Reading side-chain swaps in a minibinder against a DUF2267 protein

The surface that this binder covered was a largely acidic stretch of helices and loops, broken by a few hydrophobic side chains and a pair of arginines. It belonged to a DUF2267 domain-containing protein from Streptosporangiaceae, and the 90-residue minibinder met it mainly with its first and third helices. All structures and binding changes here were predicted by computer, not measured.

Target sequence: MKEHDFLSVISDETGLSHEEAEILVVATLETLAERLTPDEADDLASELPEAFREPLLTGGSPEDFGVEEFVERVARRSTGDVVDVREDIHAVFSALRLAVTPGEFDDVLAHLPGEYAQIL

Starting binder: HFSLRNYERPREIFLRRFERVVEEFRRERGEEPEEEARERLLELLREAGEEALEEAGFEPGSPEFEFGVRYLSITASVRVRRRAPEYLAR

A model of the two together, with the target as the first chain:
Amino acid sequence: MKEHDFLSVISDETGLSHEEAEILVVATLETLAERLTPDEADDLASELPEAFREPLLTGGSPEDFGVEEFVERVARRSTGDVVDVREDIHAVFSALRLAVTPGEFDDVLAHLPGEYAQIL
Amino acid sequence: HFSLRNYERPREIFLRRFERVVEEFRRERGEEPEEEARERLLELLREAGEEALEEAGFEPGSPEFEFGVRYLSITASVRVRRRAPEYLAR
Repeated sequence: MKEHDFLSVISDETGLSHEEAEILVVATLETLAERLTPDEADDLASELPEAFREPLLTGGSPEDFGVEEFVERVARRSTGDVVDVREDIHAVFSALRLAVTPGEFDDVLAHLPGEYAQIL
Repeated sequence: HFSLRNYERPREIFLRRFERVVEEFRRERGEEPEEEARERLLELLREAGEEALEEAGFEPGSPEFEFGVRYLSITASVRVRRRAPEYLAR
């Protein structure tokens, strides 16, 4: 899936422009990279458009935070408003589900606690 | 391609100041229509973003600075649009 098509999935669901959606995607992937191991993040990045690989390549030790902190981090990196960001994050995961293999998407979900279901 | 990780410090400076800028704007808000008020608030937030970038060591006029201004302005625009009743109320 190309960058434009990826952003269109998000824009159609959220009403954000492509420029706004790009910021949301980078913020979400940067936060996801902090939650995943480097190996998990590398596998996911290999299936994404080139523009979205770098946010996943943090190289750090994974942090063990829950969905509330995940949402807070994305909100601070994008809008600072946690009320709206949950639906925004859901749109990013919708685009991820379409862009990556079902096996890779399931691997990401397997590493997330059940409380994350509210934003998936 | 850009990385938001390079902007963590100016983003944190900017977000800490954000509510102060909104509060000062609301105290000074006149009778102008909502669209004009929104544009004026976003200009104040753009200026605060520029100050945050300079404080964080970004050089005005550099490509990194110009991207930073655009990034912070985009995030401010989304937040203001979604919280317009709160931020633009007199």

Each mutant was made from the running best, initially the starting binder, and compared with it.

The first mutant, R81->E/R82->Y/R83->K, replaced arginines in the binder's third helix that formed salt bridges with target E20, D88 and D81, respectively. What it did, basically, was cut predicted binding sharply. No reliable bound arrangement emerged. Losing positive charge beside these carboxylates was a plausible cause, though no single swap could be blamed.

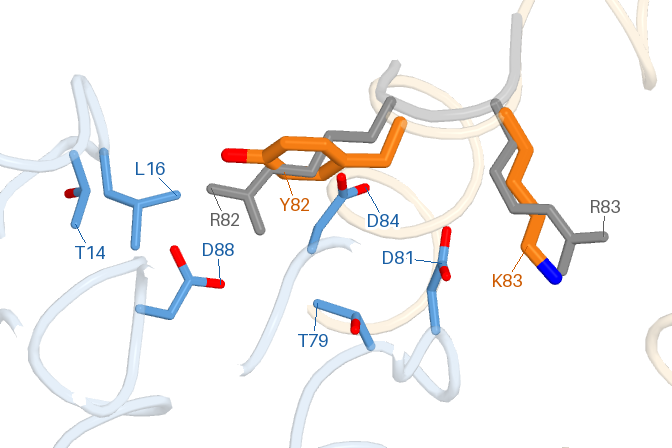
R82->Y/R83->K overlaid on the earlier pose near target D81, D84 and D88, with old side chains gray, new ones orange and target residues blue. These views use one predicted model apiece and draw its polar contacts as dashes; the text goes by what most predictions agree on, which may be fewer bonds.

Y71->E changed a third-helix tyrosine that lay against target I23 and hydrogen-bonded to the backbone of target R77. The predicted call was far worse, and the binder could not be placed with confidence. Glutamate probably made a poor cover for the isoleucine, and it brought negative charge to an already acidic surface.

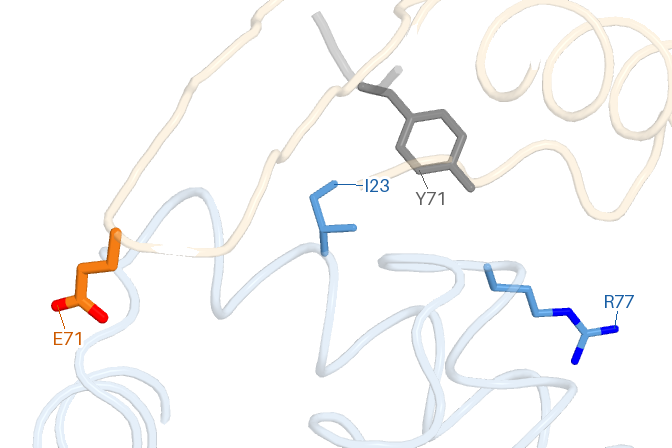
Y71->E overlaid on the earlier pose, with target I23 and R77.

In E8->R/R82->S, the first-helix glutamate had only grazed target R77, while the arginine had rested on target D84 and paired with D88. The mutant was expected to weaken binding greatly. Its position on the target was uncertain. Repulsion from target R77, the loss of a salt bridge, or both could have been responsible.

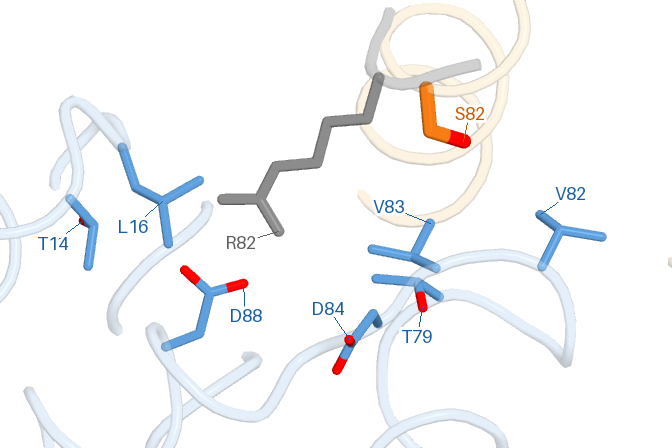
R82->S, with target residues including L16, D84 and D88.

H1->Y/T75->V/R79->E altered the binder's N-terminal histidine, which touched target A51, and two third-helix residues: T75 brushed target S78 and T79, and R79 hydrogen-bonded to the backbone of target T79. Under these swaps, predicted affinity rose steeply, and the mutant became the running best. The tyrosine lay across target V26, E30, E54 and P55 and hydrogen-bonded to E30, while binder V75 and E79 made only light contact. Elsewhere, binder E8 gained a salt bridge to target R76 and binder S77 a hydrogen bond to target E20, though binder R83 let go of target D81. The tyrosine's broader contact may have helped, but the three swaps shared the credit.

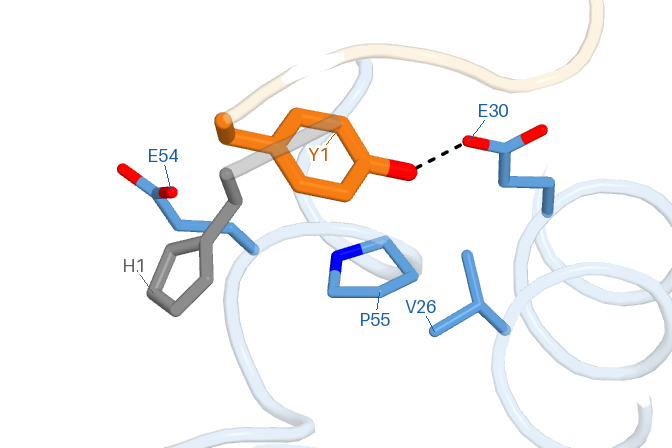
H1->Y, with the old binder overlaid on the new pose beside target V26, E30, E54 and P55.

E8->R was then made alone, at a glutamate that now formed salt bridges with target R76 and R77. With this swap, the binder was predicted to hold the target far less strongly. No dependable pose was found, probably because a positive side chain now faced two positive partners.

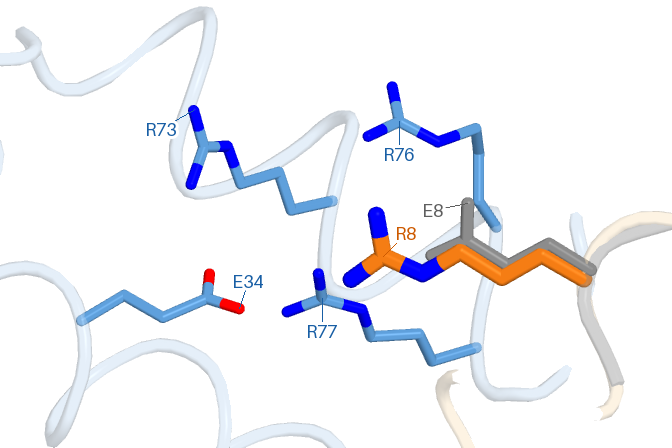
E8->R overlaid on the earlier pose, with target E34, R73, R76 and R77.

Y1->L/R83->V replaced the tyrosine lying over target V26, E30, E54 and P55, along with an arginine that no longer had a steady partner. Its effect was a large drop in modelled binding. The leucine only skimmed target E54, the valine stayed clear of the target, and binder E8 lost its bridge to target R76. Leucine has neither a ring nor a hydroxyl and may have seated this end of the binder differently, although the valine could also have contributed.

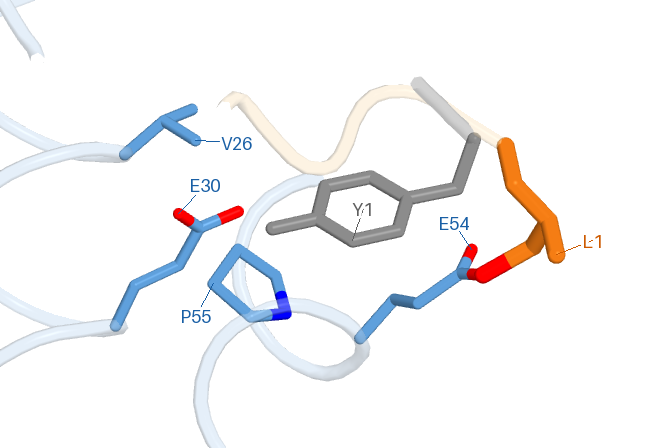
Y1->L, with target V26, E30, E54 and P55.

Y1->L/R11->L combined the same tyrosine swap with one in the first helix, where R11 hydrogen-bonded to the target backbone at A75, R76 and S78. The computed verdict was much worse. This time binder L1 settled against target E22 and V26, while L11 hardly reached target R76. Both swaps removed hydrogen-bonding side chains, but their costs could not be separated.

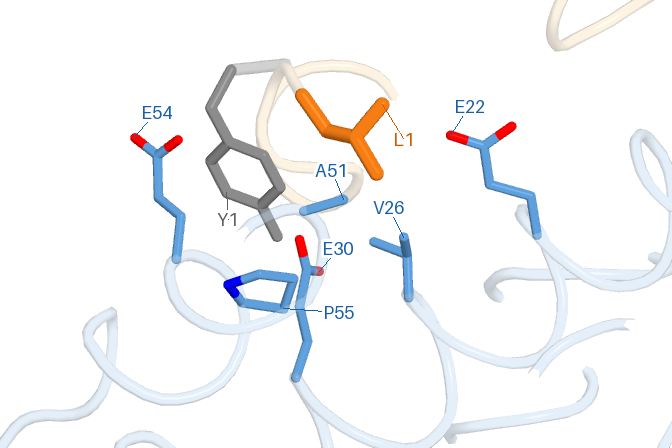
Y1->L, with target residues including E22, V26 and E30.

R11->G/R81->W removed the arginine that held the target backbone around R76 and the one paired with target E20. These swaps were expected to weaken binding severely, and they left no trustworthy pose. Glycine may have loosened the first helix, or the bulky tryptophan may have fitted poorly near target E20.

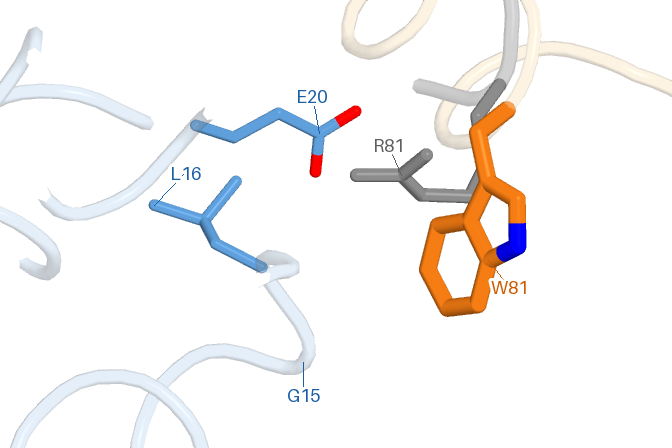
R81->W overlaid on the earlier pose, with target G15, L16 and E20.

R81->P changed only the arginine bridged to target E20. Under this swap, computed affinity fell a long way, and the binder's placement became uncertain. Proline lacks the backbone hydrogen that a helix uses for bonding, so distortion of the third helix may have mattered more than the missing charge.

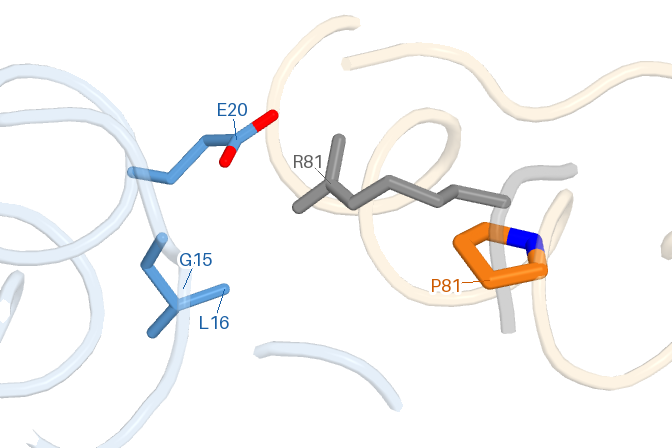
R81->P overlaid on the earlier pose, beside target G15, L16 and E20.

Y1->R put a long, charged side chain in place of the ring that covered target V26, E54 and P55 and bonded to E30. So edited, the binder was predicted to bind about as strongly, and the running best kept its tyrosine. The arginine made no lasting contact. The tyrosine's interactions thus seemed dispensable, and the contacts did not explain why this mutant fared better than those carrying leucine there.

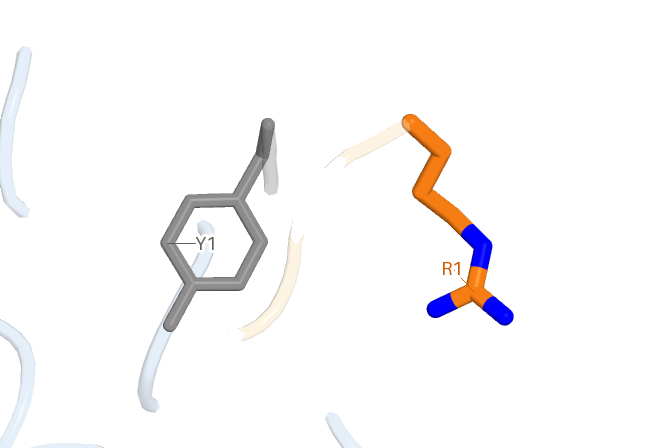
Y1->R, with the old binder overlaid on the new pose and no target residue near enough to draw.

E8->W/R81->H exchanged the glutamate paired with target R76 and R77 and the arginine paired with target E20. In essence, it left predicted binding where it was, and it was not carried forward. The tryptophan lay against both target arginines, while the histidine just brushed target G15. Aromatic rings associate well with arginine, which may have offset the lost salt bridges. In this combination at least, binder position 81 did not need arginine.

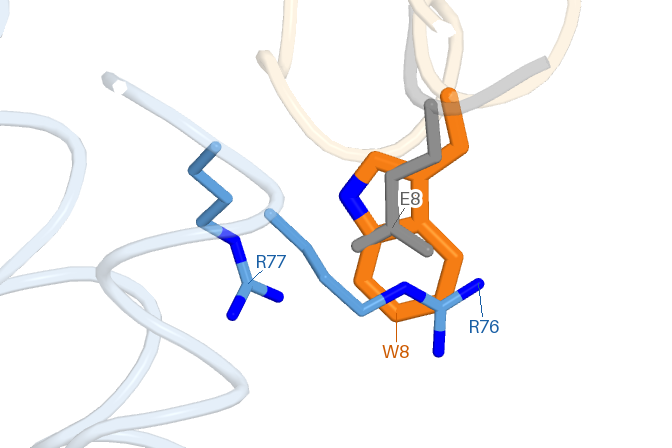
E8->W, with target R76 and R77.

Y1->H/R5->E/I74->Y involved both contact helices and the N-terminus. Binder Y1 and R5 both engaged target E30, R5 also bridged to target E34, and I74 nestled against target E19, E20 and I23. The prediction came out far worse. The binder adopted a different pose, with H1 and E5 disengaged and Y74 against target V9, S94 and L98, hydrogen-bonded to E13. Reversed charge at position 5 and extra bulk at 74 could each have disfavored the original fit.

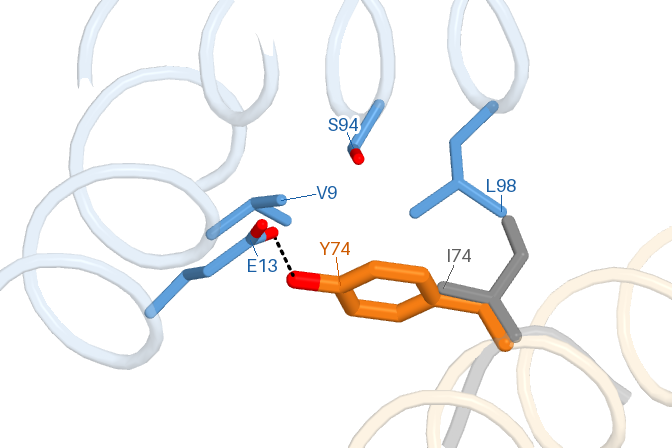
I74->Y, with the old binder overlaid on the new pose near target V9, E13, S94 and L98.

I74->Y by itself replaced the isoleucine seated on target E19, E20 and I23. It was expected to weaken binding by a wide margin. The tyrosine reached further, to target L16, L24 and S78, but the binder shifted, and its L4 and R5 lost their hydrogen bonds to target E30. The ring was probably too large for this site, making local contacts at the expense of those along the first helix.

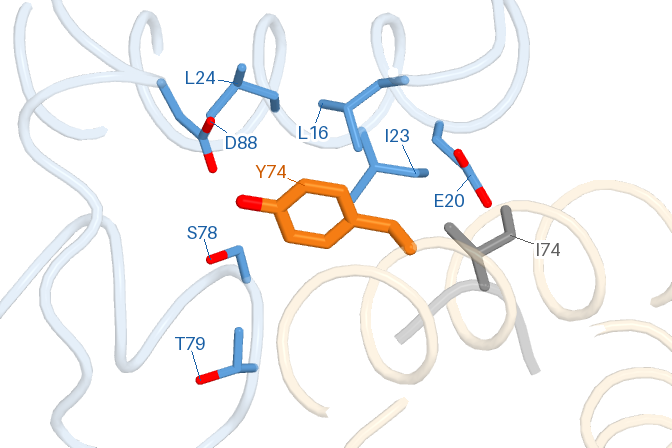
I74->Y, with target residues including L16, E20, I23, L24 and S78.

R26->L/I74->Y/V75->Y joined that isoleucine swap to changes at first-helix R26, which had no steady target contact, and V75, which grazed target S78 and T79. Under the three swaps, modelled affinity went far down. Binder Y74 hydrogen-bonded to target D88 and Y75 leaned on target T79, while L26 stayed out of contact. The pose shifted again, and binder L4 came off target V26 and A27, suggesting the same problem of bulk.

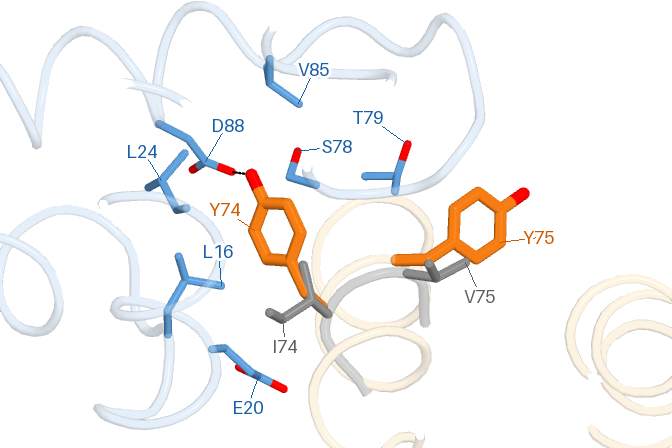
I74->Y/V75->Y, with the old binder overlaid on the new pose near target L16, L24, T79 and D88.

V78->I added one carbon to a third-helix side chain resting on target L16, E20 and T79. With this swap, the binder was predicted to bind more strongly, and it became the running best. The isoleucine lay against target L16 and E20. Binder R82 gained contact with target L16 and binder L4 with target E30, though some other contacts near the N-terminus lapsed. The slightly larger hydrophobic group probably filled the space beside target L16 more snugly.

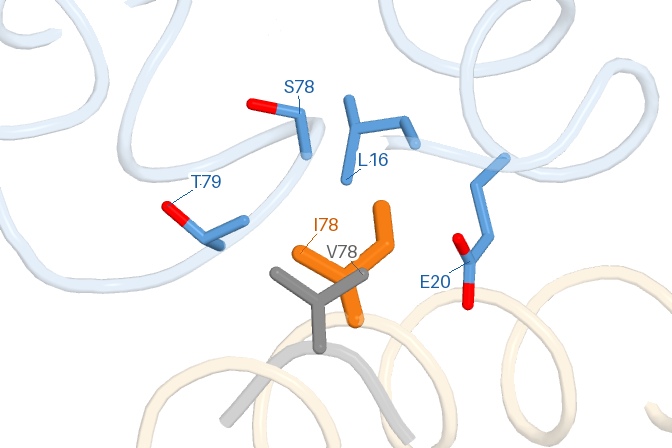
V78->I, with target L16, E20, S78 and T79.

In R11->A/E79->R, the old arginine had touched target R76 and R77 and bonded to the backbone of R76, while the glutamate had no steady partner. What the pair did was boost predicted binding, giving a new running best. The alanine scarcely met target R76, binder R79 regained its hydrogen bond to the backbone of target T79, and binder E8 picked up a salt bridge to target R76. Moving positive charge away from the target's arginines and toward the loop bearing its D81 may have helped, but neither swap was tested alone.

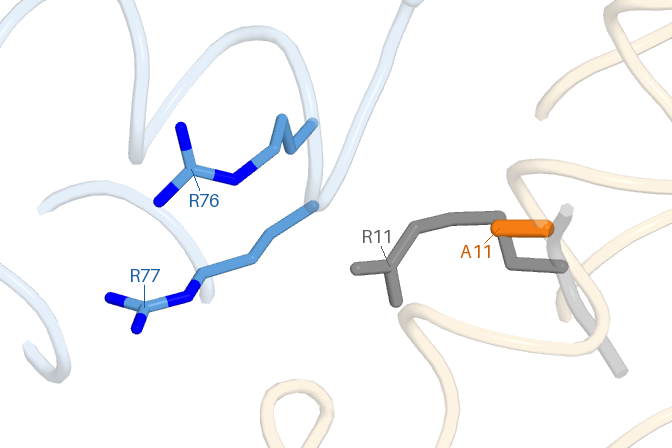
R11->A, with target R76 and R77.

R5->T/V75->D replaced an arginine that engaged target E30, E34, T58 and R77, and a valine that sat against target S78. The predicted call was much worse. Of those partners, the threonine kept only target R77, while the aspartate lay on target T79, and binder S77 lost its bond to target E20. Threonine probably lacked the reach and charge to stand in for arginine, and aspartate may have been unwelcome on this acidic face.

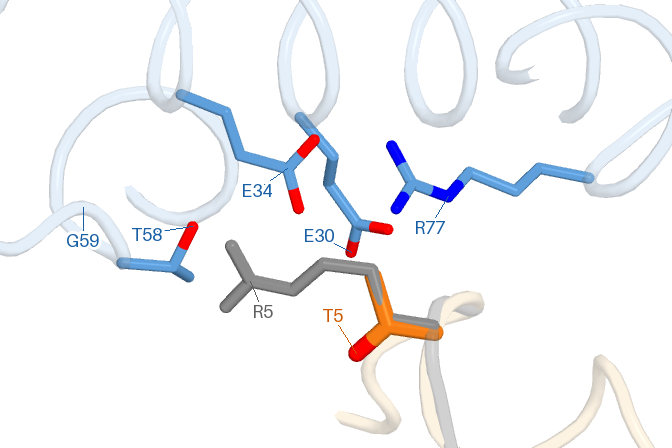
R5->T, with target E30, E34, T58, G59 and R77.

Y1->Q/A11->R/I74->Y changed the tyrosine bonded to target E30, the alanine grazing target R76 and the isoleucine on target E19, E20 and I23. The mutant was expected to weaken binding greatly. Binder Q1 touched only target E54, R11 bonded again to the backbone of target R76, and Y74 met target E19 and I23. Binder E8 lost its bridge to target R76. Tyrosine at 74 was a likely contributor, given its effect alone, though the other swaps may have added to the loss.

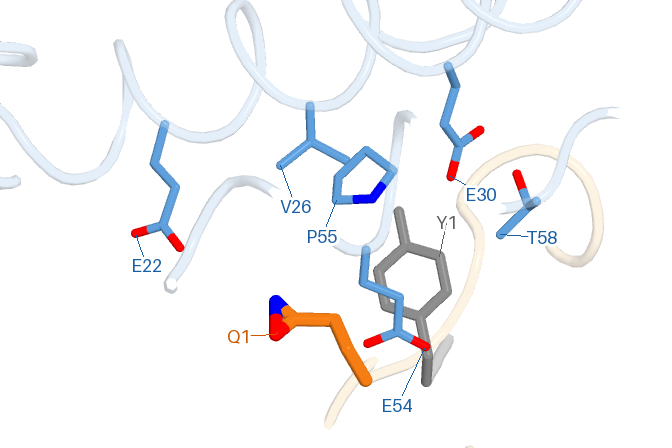
Y1->Q, with target residues including E30, E54, P55 and T58.

The best design overall was therefore the one produced by R11->A/E79->R. It differed from the start by H1->Y/R11->A/T75->V/V78->I, position 79 having returned to arginine. Its interface was modelled with confidence, and its predicted binding was far better than that of the starting binder.

Final binder: YFSLRNYERPAEIFLRRFERVVEEFRRERGEEPEEEARERLLELLREAGEEALEEAGFEPGSPEFEFGVRYLSIVASIRVRRRAPEYLAR

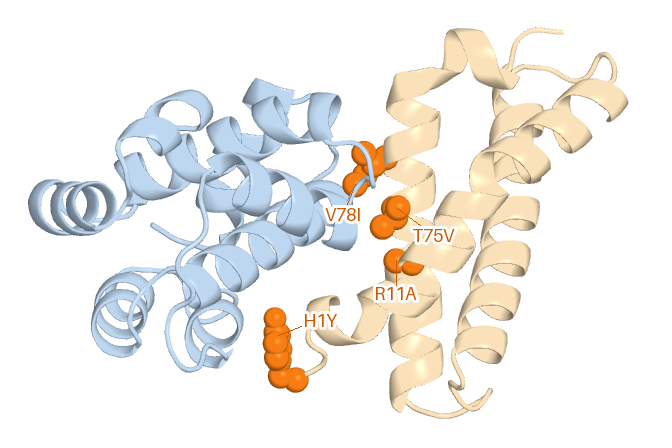
The final complex, with the target pale blue, the binder pale orange and side chains that differ from the start as orange spheres.

Against this target, the predictions favored a third helix with a closely fitted hydrophobic center: Y71 and I74 over target I23, isoleucine at 78 beside target L16, and valine at 75 against target S78. Polar and positive residues surrounded it. Binder R70, R81, R82 and R83 paired with target E19, E20, D88 and D81, respectively, while binder S77 hydrogen-bonded to target E20 and binder R79 to the backbone of target T79.

Near the N-terminus, the predictions favored L4 on target V26 and A27, and a long, positive R5 reaching target E34 and T58. Tyrosine at position 1 joined binder S3, L4 and R5 in hydrogen-bonding to target E30, although arginine there did about as well. Opposite target R76 and R77 the charge preference reversed: position 8 suited glutamate, with tryptophan tolerated in one combination, and position 11 could be as small as alanine.

The clearest things to avoid, each predicted to be costly alone, were arginine at 8, glutamate at 71, tyrosine at 74 and proline at 81. Leucine at 1 and replacements of R5 or R82 also fared poorly, but were only seen alongside other swaps.